Q: The target is the bacterial cell division protein ZapA.

Target sequence: MDNSTPEKQQVRVTILSRPYTLLTSGDPGEVEQVAASVDELMLSIASKAPNADSTRIAVLACLHLADKLRAIERDLNQLKERVDRKSEEFAGMLEQIIEGAGERS

Starting nanobody sequence: ELQLVESGGGLVQAGGSLTVSCAASGRIPSSWRVGWSRQAPGKERELVAVILRDGKIVYADTVKGRFTISRDNAKNTLYLQMNSLKPEDTAMYYCAALTYRGSSREYWGQGTQVTVSG

All structures and binding effects here are computed, not measured.

What does the binder mutation Ser103Tyr do?

A: Ser103, in CDR3, only grazes the target's Arg12. With tyrosine there, predicted affinity decreases, so the starting sequence remains the working design. The mutant has no reliable modelled pose, but the bulky ring may be hard to fit beside Arg12.

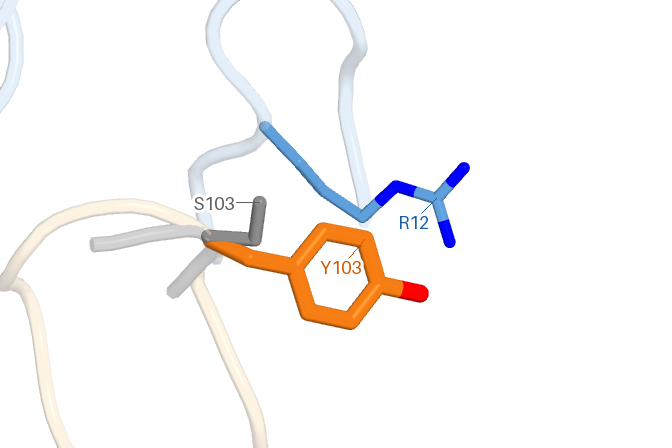
Ser103Tyr overlaid on the earlier pose near target Arg12, with the old side chain gray, the new one orange and target residues blue. Throughout, dashed lines are the polar contacts of just the one model drawn; some don't hold up in repeat predictions, and the text doesn't count them.

Q: How about Tyr59Leu/Tyr100Asp?

A: Tyr59 in CDR2 brushes the target's Ser47, while Tyr100 in CDR3 rests against Ala36 and Asp39 of the target's helix and hydrogen-bonds to Asp39. Predicted affinity decreases, and the pair is dropped. The new contacts are uncertain. Aspartate could repel Asp39, though the two mutations' effects cannot be separated.

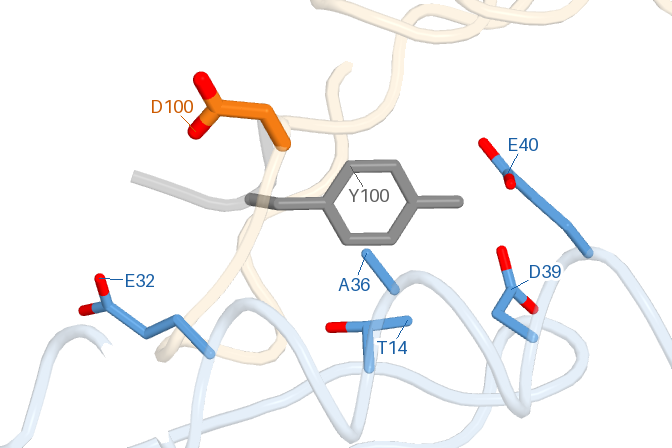
Tyr100Asp placed on the earlier pose, with target Ala36, Asp39 and Glu40.

Q: What happens with Arg53Glu/Tyr100Asn?

A: Arg53 in CDR2 forms a hydrogen bond with the target's Gln33 and a salt bridge with its Glu40, on the same helix that Tyr100 contacts. This pair also decreases predicted affinity and is set aside. No dependable pose emerges. Reversing the charge beside Glu40 is a plausible cost, as is losing the tyrosine ring.

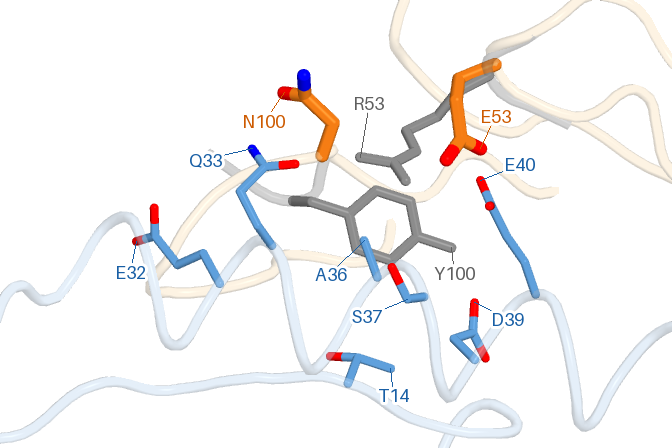
Arg53Glu/Tyr100Asn overlaid on the earlier pose, facing target Gln33, Ala36, Asp39 and Glu40.

Q: And Val58Trp?

A: Val58 in CDR2 lies just within reach of the target's Leu43, Ser44 and Ser47. The result is a decrease in predicted affinity, so valine stays. The mutant cannot be placed with confidence; tryptophan may be too large for the space against the helix.

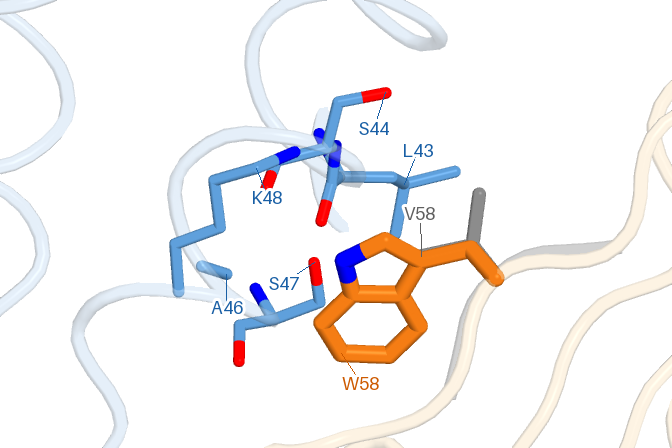
Val58Trp set on the earlier pose beside target Leu43, Ser44 and Ser47.

Q: What does Glu106His do?

A: Glu106 in CDR3 sits against Ser17, in a target loop, and hydrogen-bonds to it. Predicted affinity decreases, and the working design is unchanged. With no trustworthy pose, one can only infer that histidine lacks the reach or geometry for that bond.

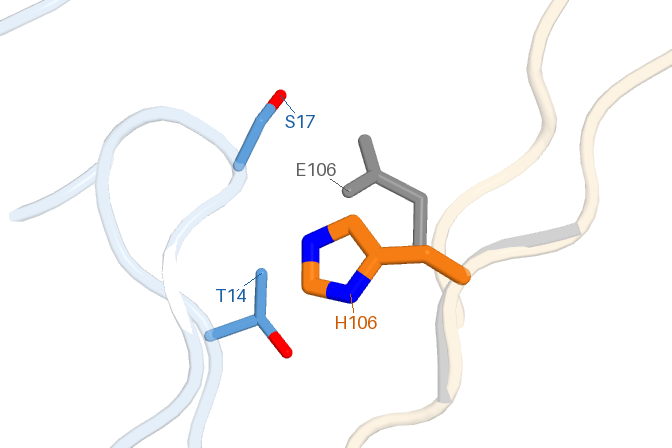
Glu106His superimposed on the earlier pose, with target Thr14 and Ser17.

Q: What about Tyr100Phe?

A: Tyr100 lies against the target's Ala36 and Asp39 and hydrogen-bonds to the latter. Removing just its hydroxyl decreases predicted affinity, so tyrosine is retained. The mutant's pose is uncertain, but the bond to Asp39 is the likely loss.

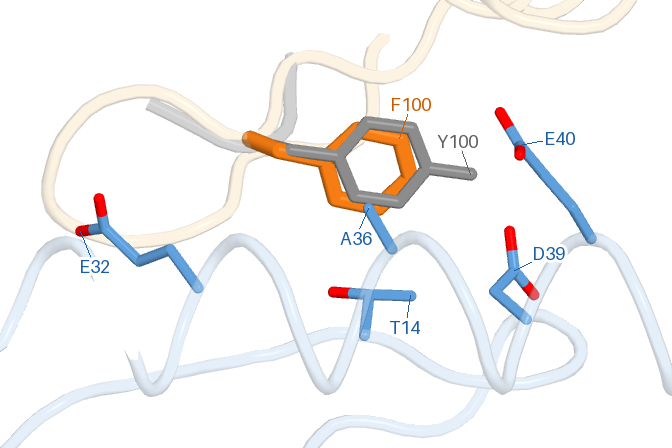
Tyr100Phe laid over the earlier pose near target Ala36 and Asp39.

Q: How does Ser103Gln fare?

A: Ser103 has only its glancing contact with the target's Arg12. Predicted affinity increases greatly, and this mutant becomes the working design. Gln103 packs against Arg12, probably because a longer, flexible polar side chain can settle along the arginine in a way that neither serine nor a rigid tyrosine ring can.

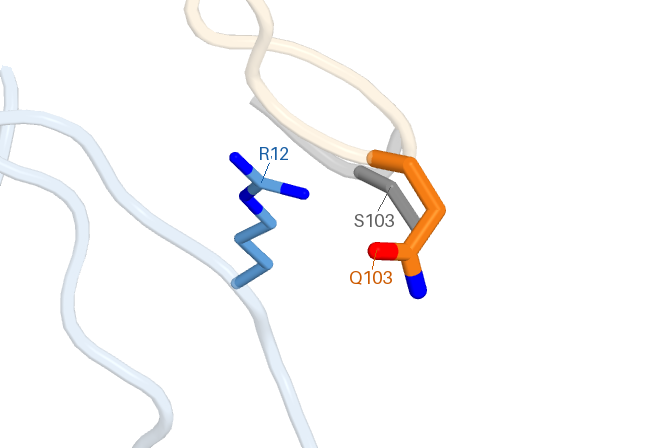
Ser103Gln beside target Arg12.

Q: With Gln103 in place, what does Ser104Asp do?

A: Ser104 in CDR3 runs along a target strand, pairing backbone to backbone with Arg12, touching Val13 and hydrogen-bonding to both the backbone and side chain of Thr14. Predicted affinity decreases sharply, so serine stays. There is no reliable pose, but a charged carboxylate probably suits this close fit poorly, and it cannot donate a hydrogen bond as the hydroxyl does.

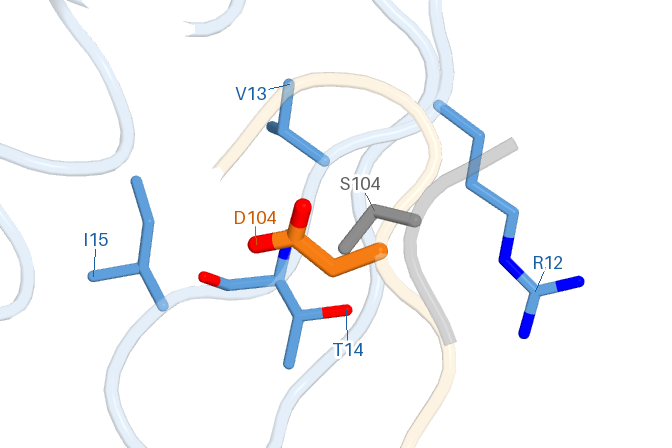
Ser104Asp overlaid on the earlier pose along target Arg12, Val13 and Thr14.

Q: And Arg53Tyr/Tyr59Leu?

A: In the working design, Arg53 bonds to the target's Gln33, lies against Ala36 and Glu40, and holds Glu40 through a salt bridge and a backbone hydrogen bond. Tyr59 skims the target's Ser47. A large decrease in predicted affinity rules the pair out. Its contacts are unclear. Losing the salt bridge is a reasonable explanation, although Tyr59Leu may contribute.

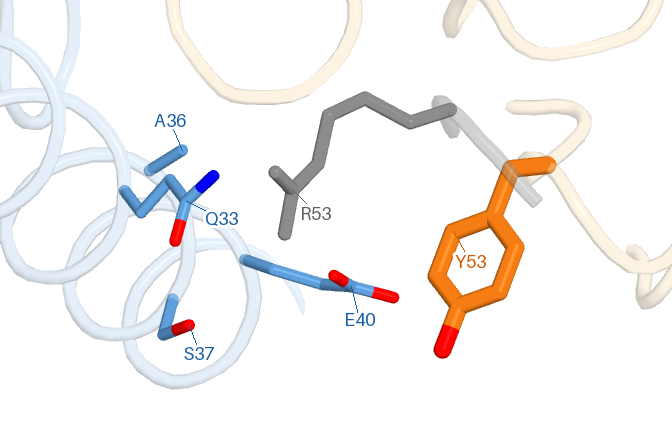
Arg53Tyr with target Gln33, Ala36, Ser37 and Glu40.

Q: What comes of Ser104Glu?

A: Ser104 ties CDR3 to the target's strand from Arg12 to Thr14. Glutamate greatly decreases predicted affinity and is not kept. Like aspartate, it gives no convincing pose, which suggests that extra length does not help an acid fit where a small hydroxyl sits.

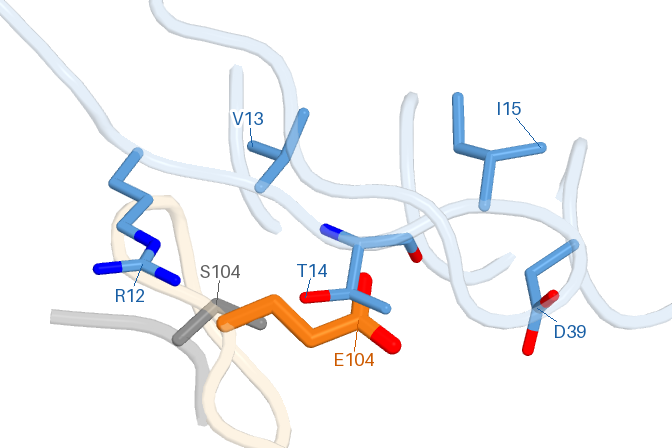
Ser104Glu placed on the earlier pose near target Arg12, Val13, Thr14 and Asp39.

Q: What does Val58Leu do?

A: Val58 makes only marginal contact with the target's Leu43, Ser44 and Ser47. Predicted affinity increases, and Leu58 joins Gln103 in the working design. Leucine nestles against Leu43 and Ser44, and the binder's Thr62 regains a contact with the target's Pro50 that the starting design also has. Leucine seems long enough to close the gap without the bulk of tryptophan.

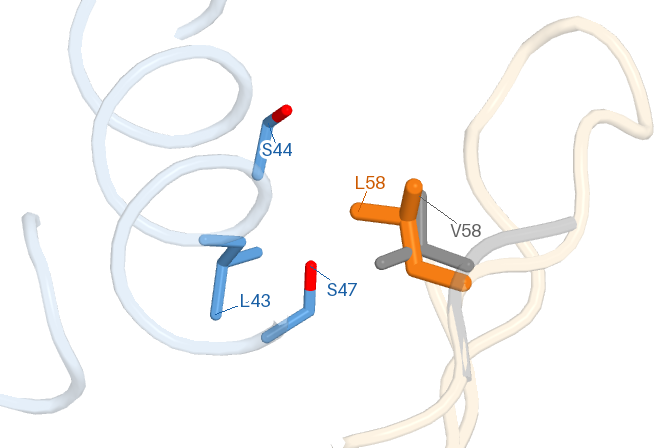
Val58Leu next to target Leu43, Ser44 and Ser47.

Q: How does Tyr100Phe behave in this working design?

A: Tyr100 still contacts the target's Ala36 and Asp39, with a hydrogen bond to Asp39. This time the decrease in predicted affinity is large, and tyrosine stays. Phenylalanine keeps the packing but loses that bond, and a hydrogen bond from the backbone of the binder's Ser104 to the target's Arg12 also disappears. The hydroxyl appears to matter directly and may also steady CDR3.

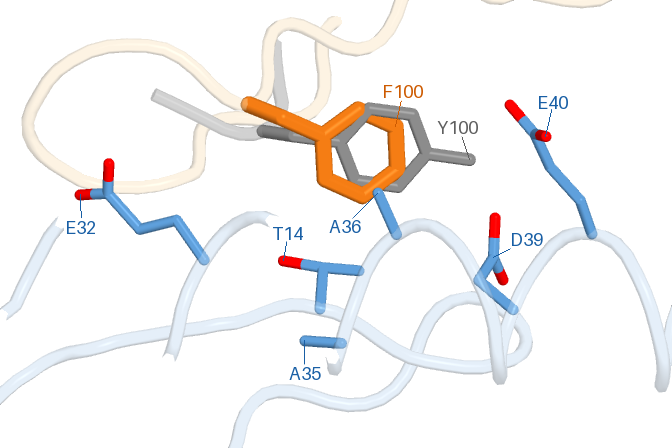
Tyr100Phe with target Thr14, Ala36 and Asp39.

Q: And Tyr100Lys?

A: This replaces both the ring against the target's Ala36 and the hydroxyl at its Asp39. Predicted affinity decreases steeply, so the mutation is discarded. Lysine could in principle pair with aspartate, but no dependable pose supports that. The site seems to need the ring and hydroxyl together.

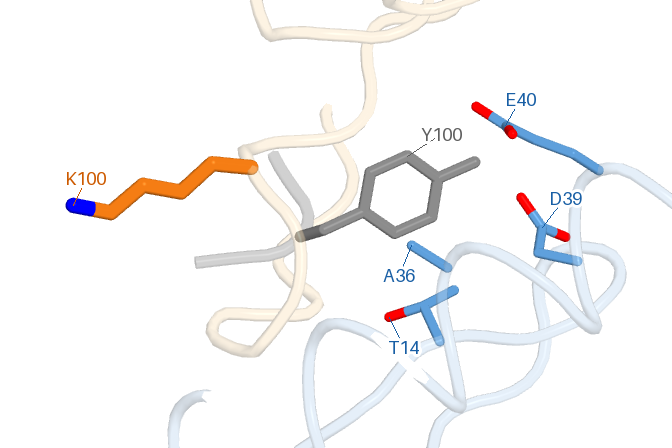
Tyr100Lys set on the earlier pose beside target Ala36, Asp39 and Glu40.

Q: What happens with Tyr59Met/Gln103Asn?

A: Tyr59 brushes the target's Ser47, and in the current working design Gln103 only lightly touches the target's Arg12. Together the mutations increase predicted affinity, and both are carried forward. Met59 still just reaches Ser47, while Asn103 grazes the target's Arg12 and Glu32. These faint contacts do not explain the gain, and neither mutation can be credited alone.

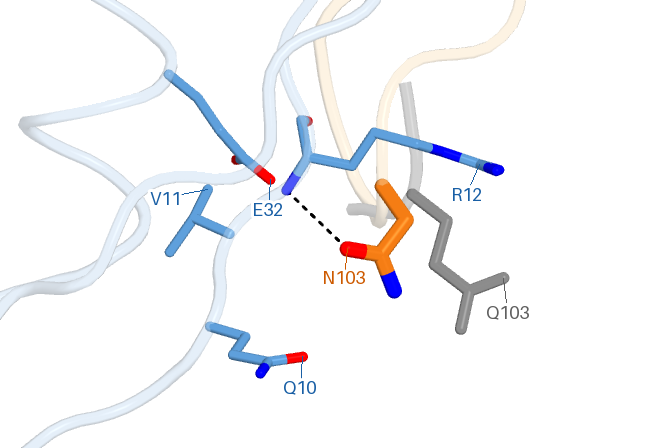
Gln103Asn with target Gln10, Val11, Arg12 and Glu32.

Q: What about Arg33Tyr?

A: The binder's Arg33, in CDR1, forms a salt bridge with the target's Asp39 and leans on its Leu43. Predicted affinity decreases greatly, and arginine is kept. The new contacts are uncertain, but a neutral tyrosine cannot supply the charge pairing, which is probably the main cost.

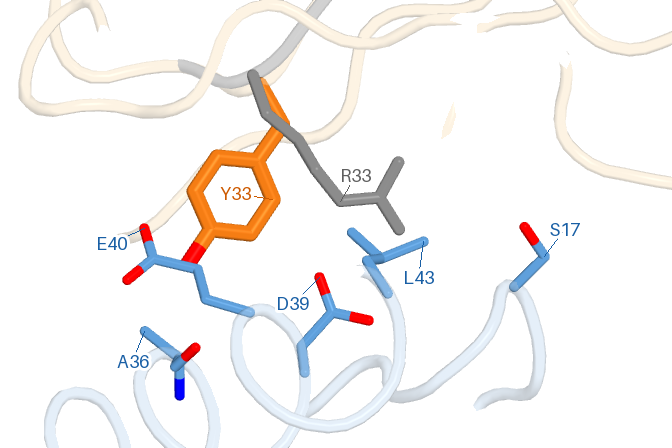
Arg33Tyr overlaid on the earlier pose near target Asp39 and Leu43.

Q: And Arg33His?

A: The same contacts with the target's Asp39 and Leu43 are at stake. Again there is a large decrease in predicted affinity, leaving the working design as it is. No reliable pose emerges. Histidine is shorter than arginine and mostly uncharged at neutral pH, so it is unlikely to replace the salt bridge.

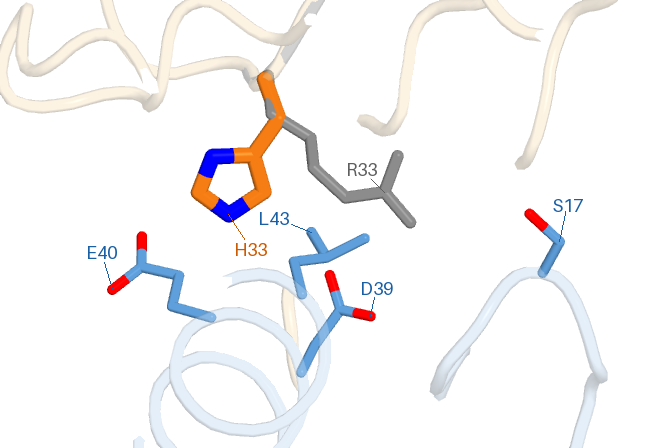
Arg33His laid over the earlier pose, with target Asp39 and Leu43.

Q: What does Gly102Lys do?

A: Gly102 in CDR3 hydrogen-bonds through its backbone to the target's Glu32. Predicted affinity is about the same, so glycine stays. Lys102 keeps that bond and adds no salt bridge, consistent with a contact that depends on the main chain.

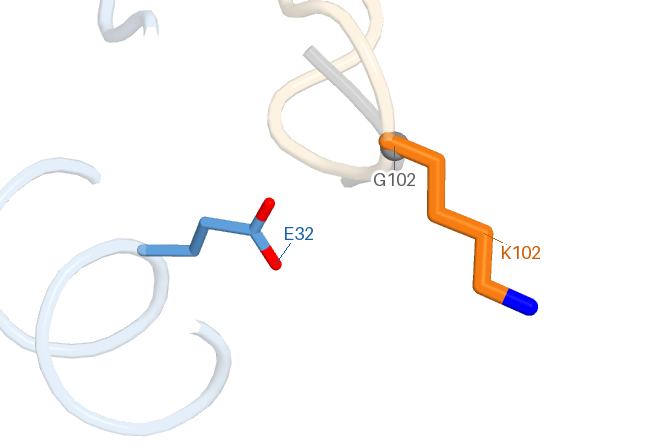
Gly102Lys beside target Glu32.

Q: How does Arg101Tyr fare?

A: Arg101 in CDR3 only skims the target's Glu32 and Gln33. The mutation leaves predicted affinity essentially unchanged and is not adopted. Tyrosine lies more fully against both residues, but that added contact apparently brings no net benefit.

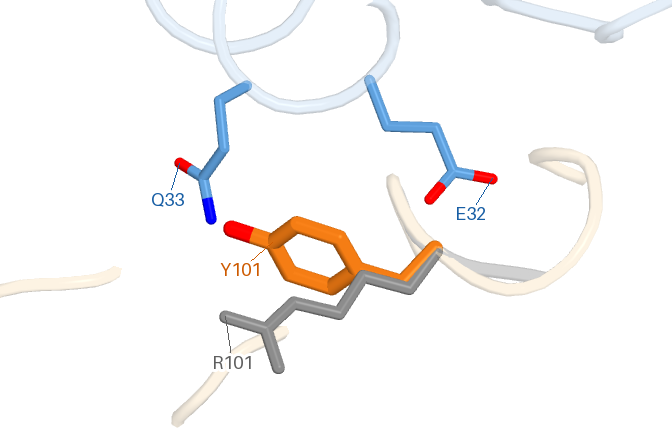
Arg101Tyr with target Glu32 and Gln33.

Q: What about Arg101Ala?

A: This removes most of the side chain that brushes the target's Glu32 and Gln33. Predicted affinity holds roughly steady, and the working design keeps arginine. Ala101 retains only a faint contact with Glu32. Since arginine, tyrosine and alanine fare alike, this side chain probably contributes little.

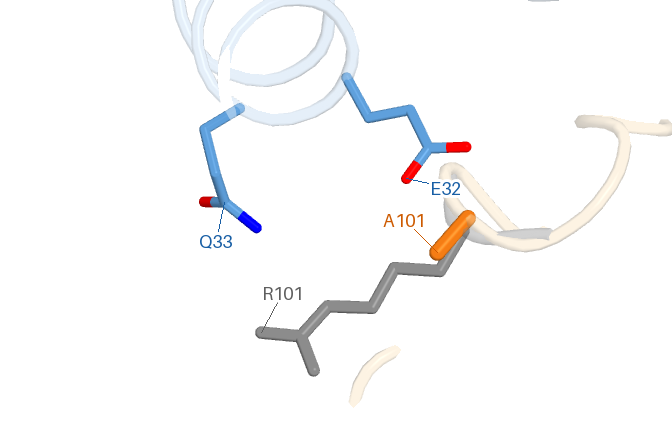
Arg101Ala near target Glu32 and Gln33.

Q: Which design comes out best overall?

A: It is the working design carrying Val58Leu/Tyr59Met/Ser103Asn relative to the start. Its predicted affinity is much higher, and its interface is modelled with confidence.

Final sequence: ELQLVESGGGLVQAGGSLTVSCAASGRIPSSWRVGWSRQAPGKERELVAVILRDGKILMADTVKGRFTISRDNAKNTLYLQMNSLKPEDTAMYYCAALTYRGNSREYWGQGTQVTVSG

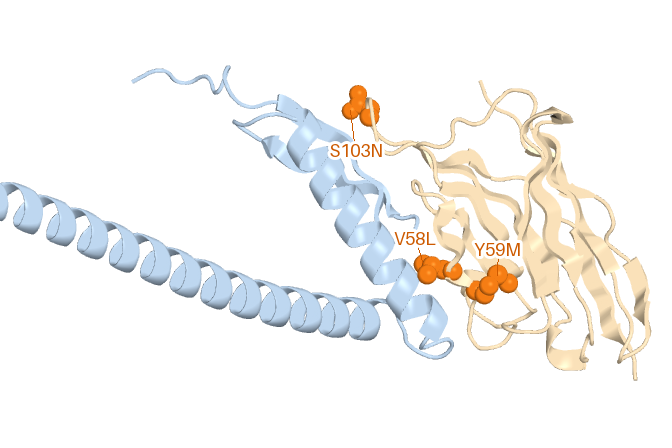
The whole final complex, with ZapA pale blue, the binder pale orange and the side chains that differ from the start as orange spheres.

Q: What does this target want from a binder?

A: The predictions favor a binder that engages both ZapA's acidic helix and the nearby strand. On the helix, they favor arginine at binder positions 33 and 53, paired with the target's Asp39 and Glu40 respectively, although position 53 is changed only in double mutants. Position 100 does best as tyrosine, with a ring for packing and a hydroxyl for Asp39. Farther along, a medium-sized hydrophobic side chain, leucine, suits position 58 against the target's Leu43 and Ser44.

Along the strand and adjoining loop, the predictions favor a small serine at binder position 104, bonded to the target's Arg12 and Thr14, and glutamate at 106 for the target's Ser17. An amide suits position 103: glutamine, or asparagine when accompanied by Met59. Positions 101 and 102 tolerate the replacements tried, without gain.

The changes to avoid, by these predictions, are acids at 104, large aromatic rings at 58 or 103, histidine at 106, and anything that removes the two salt bridges or the hydroxyl of Tyr100.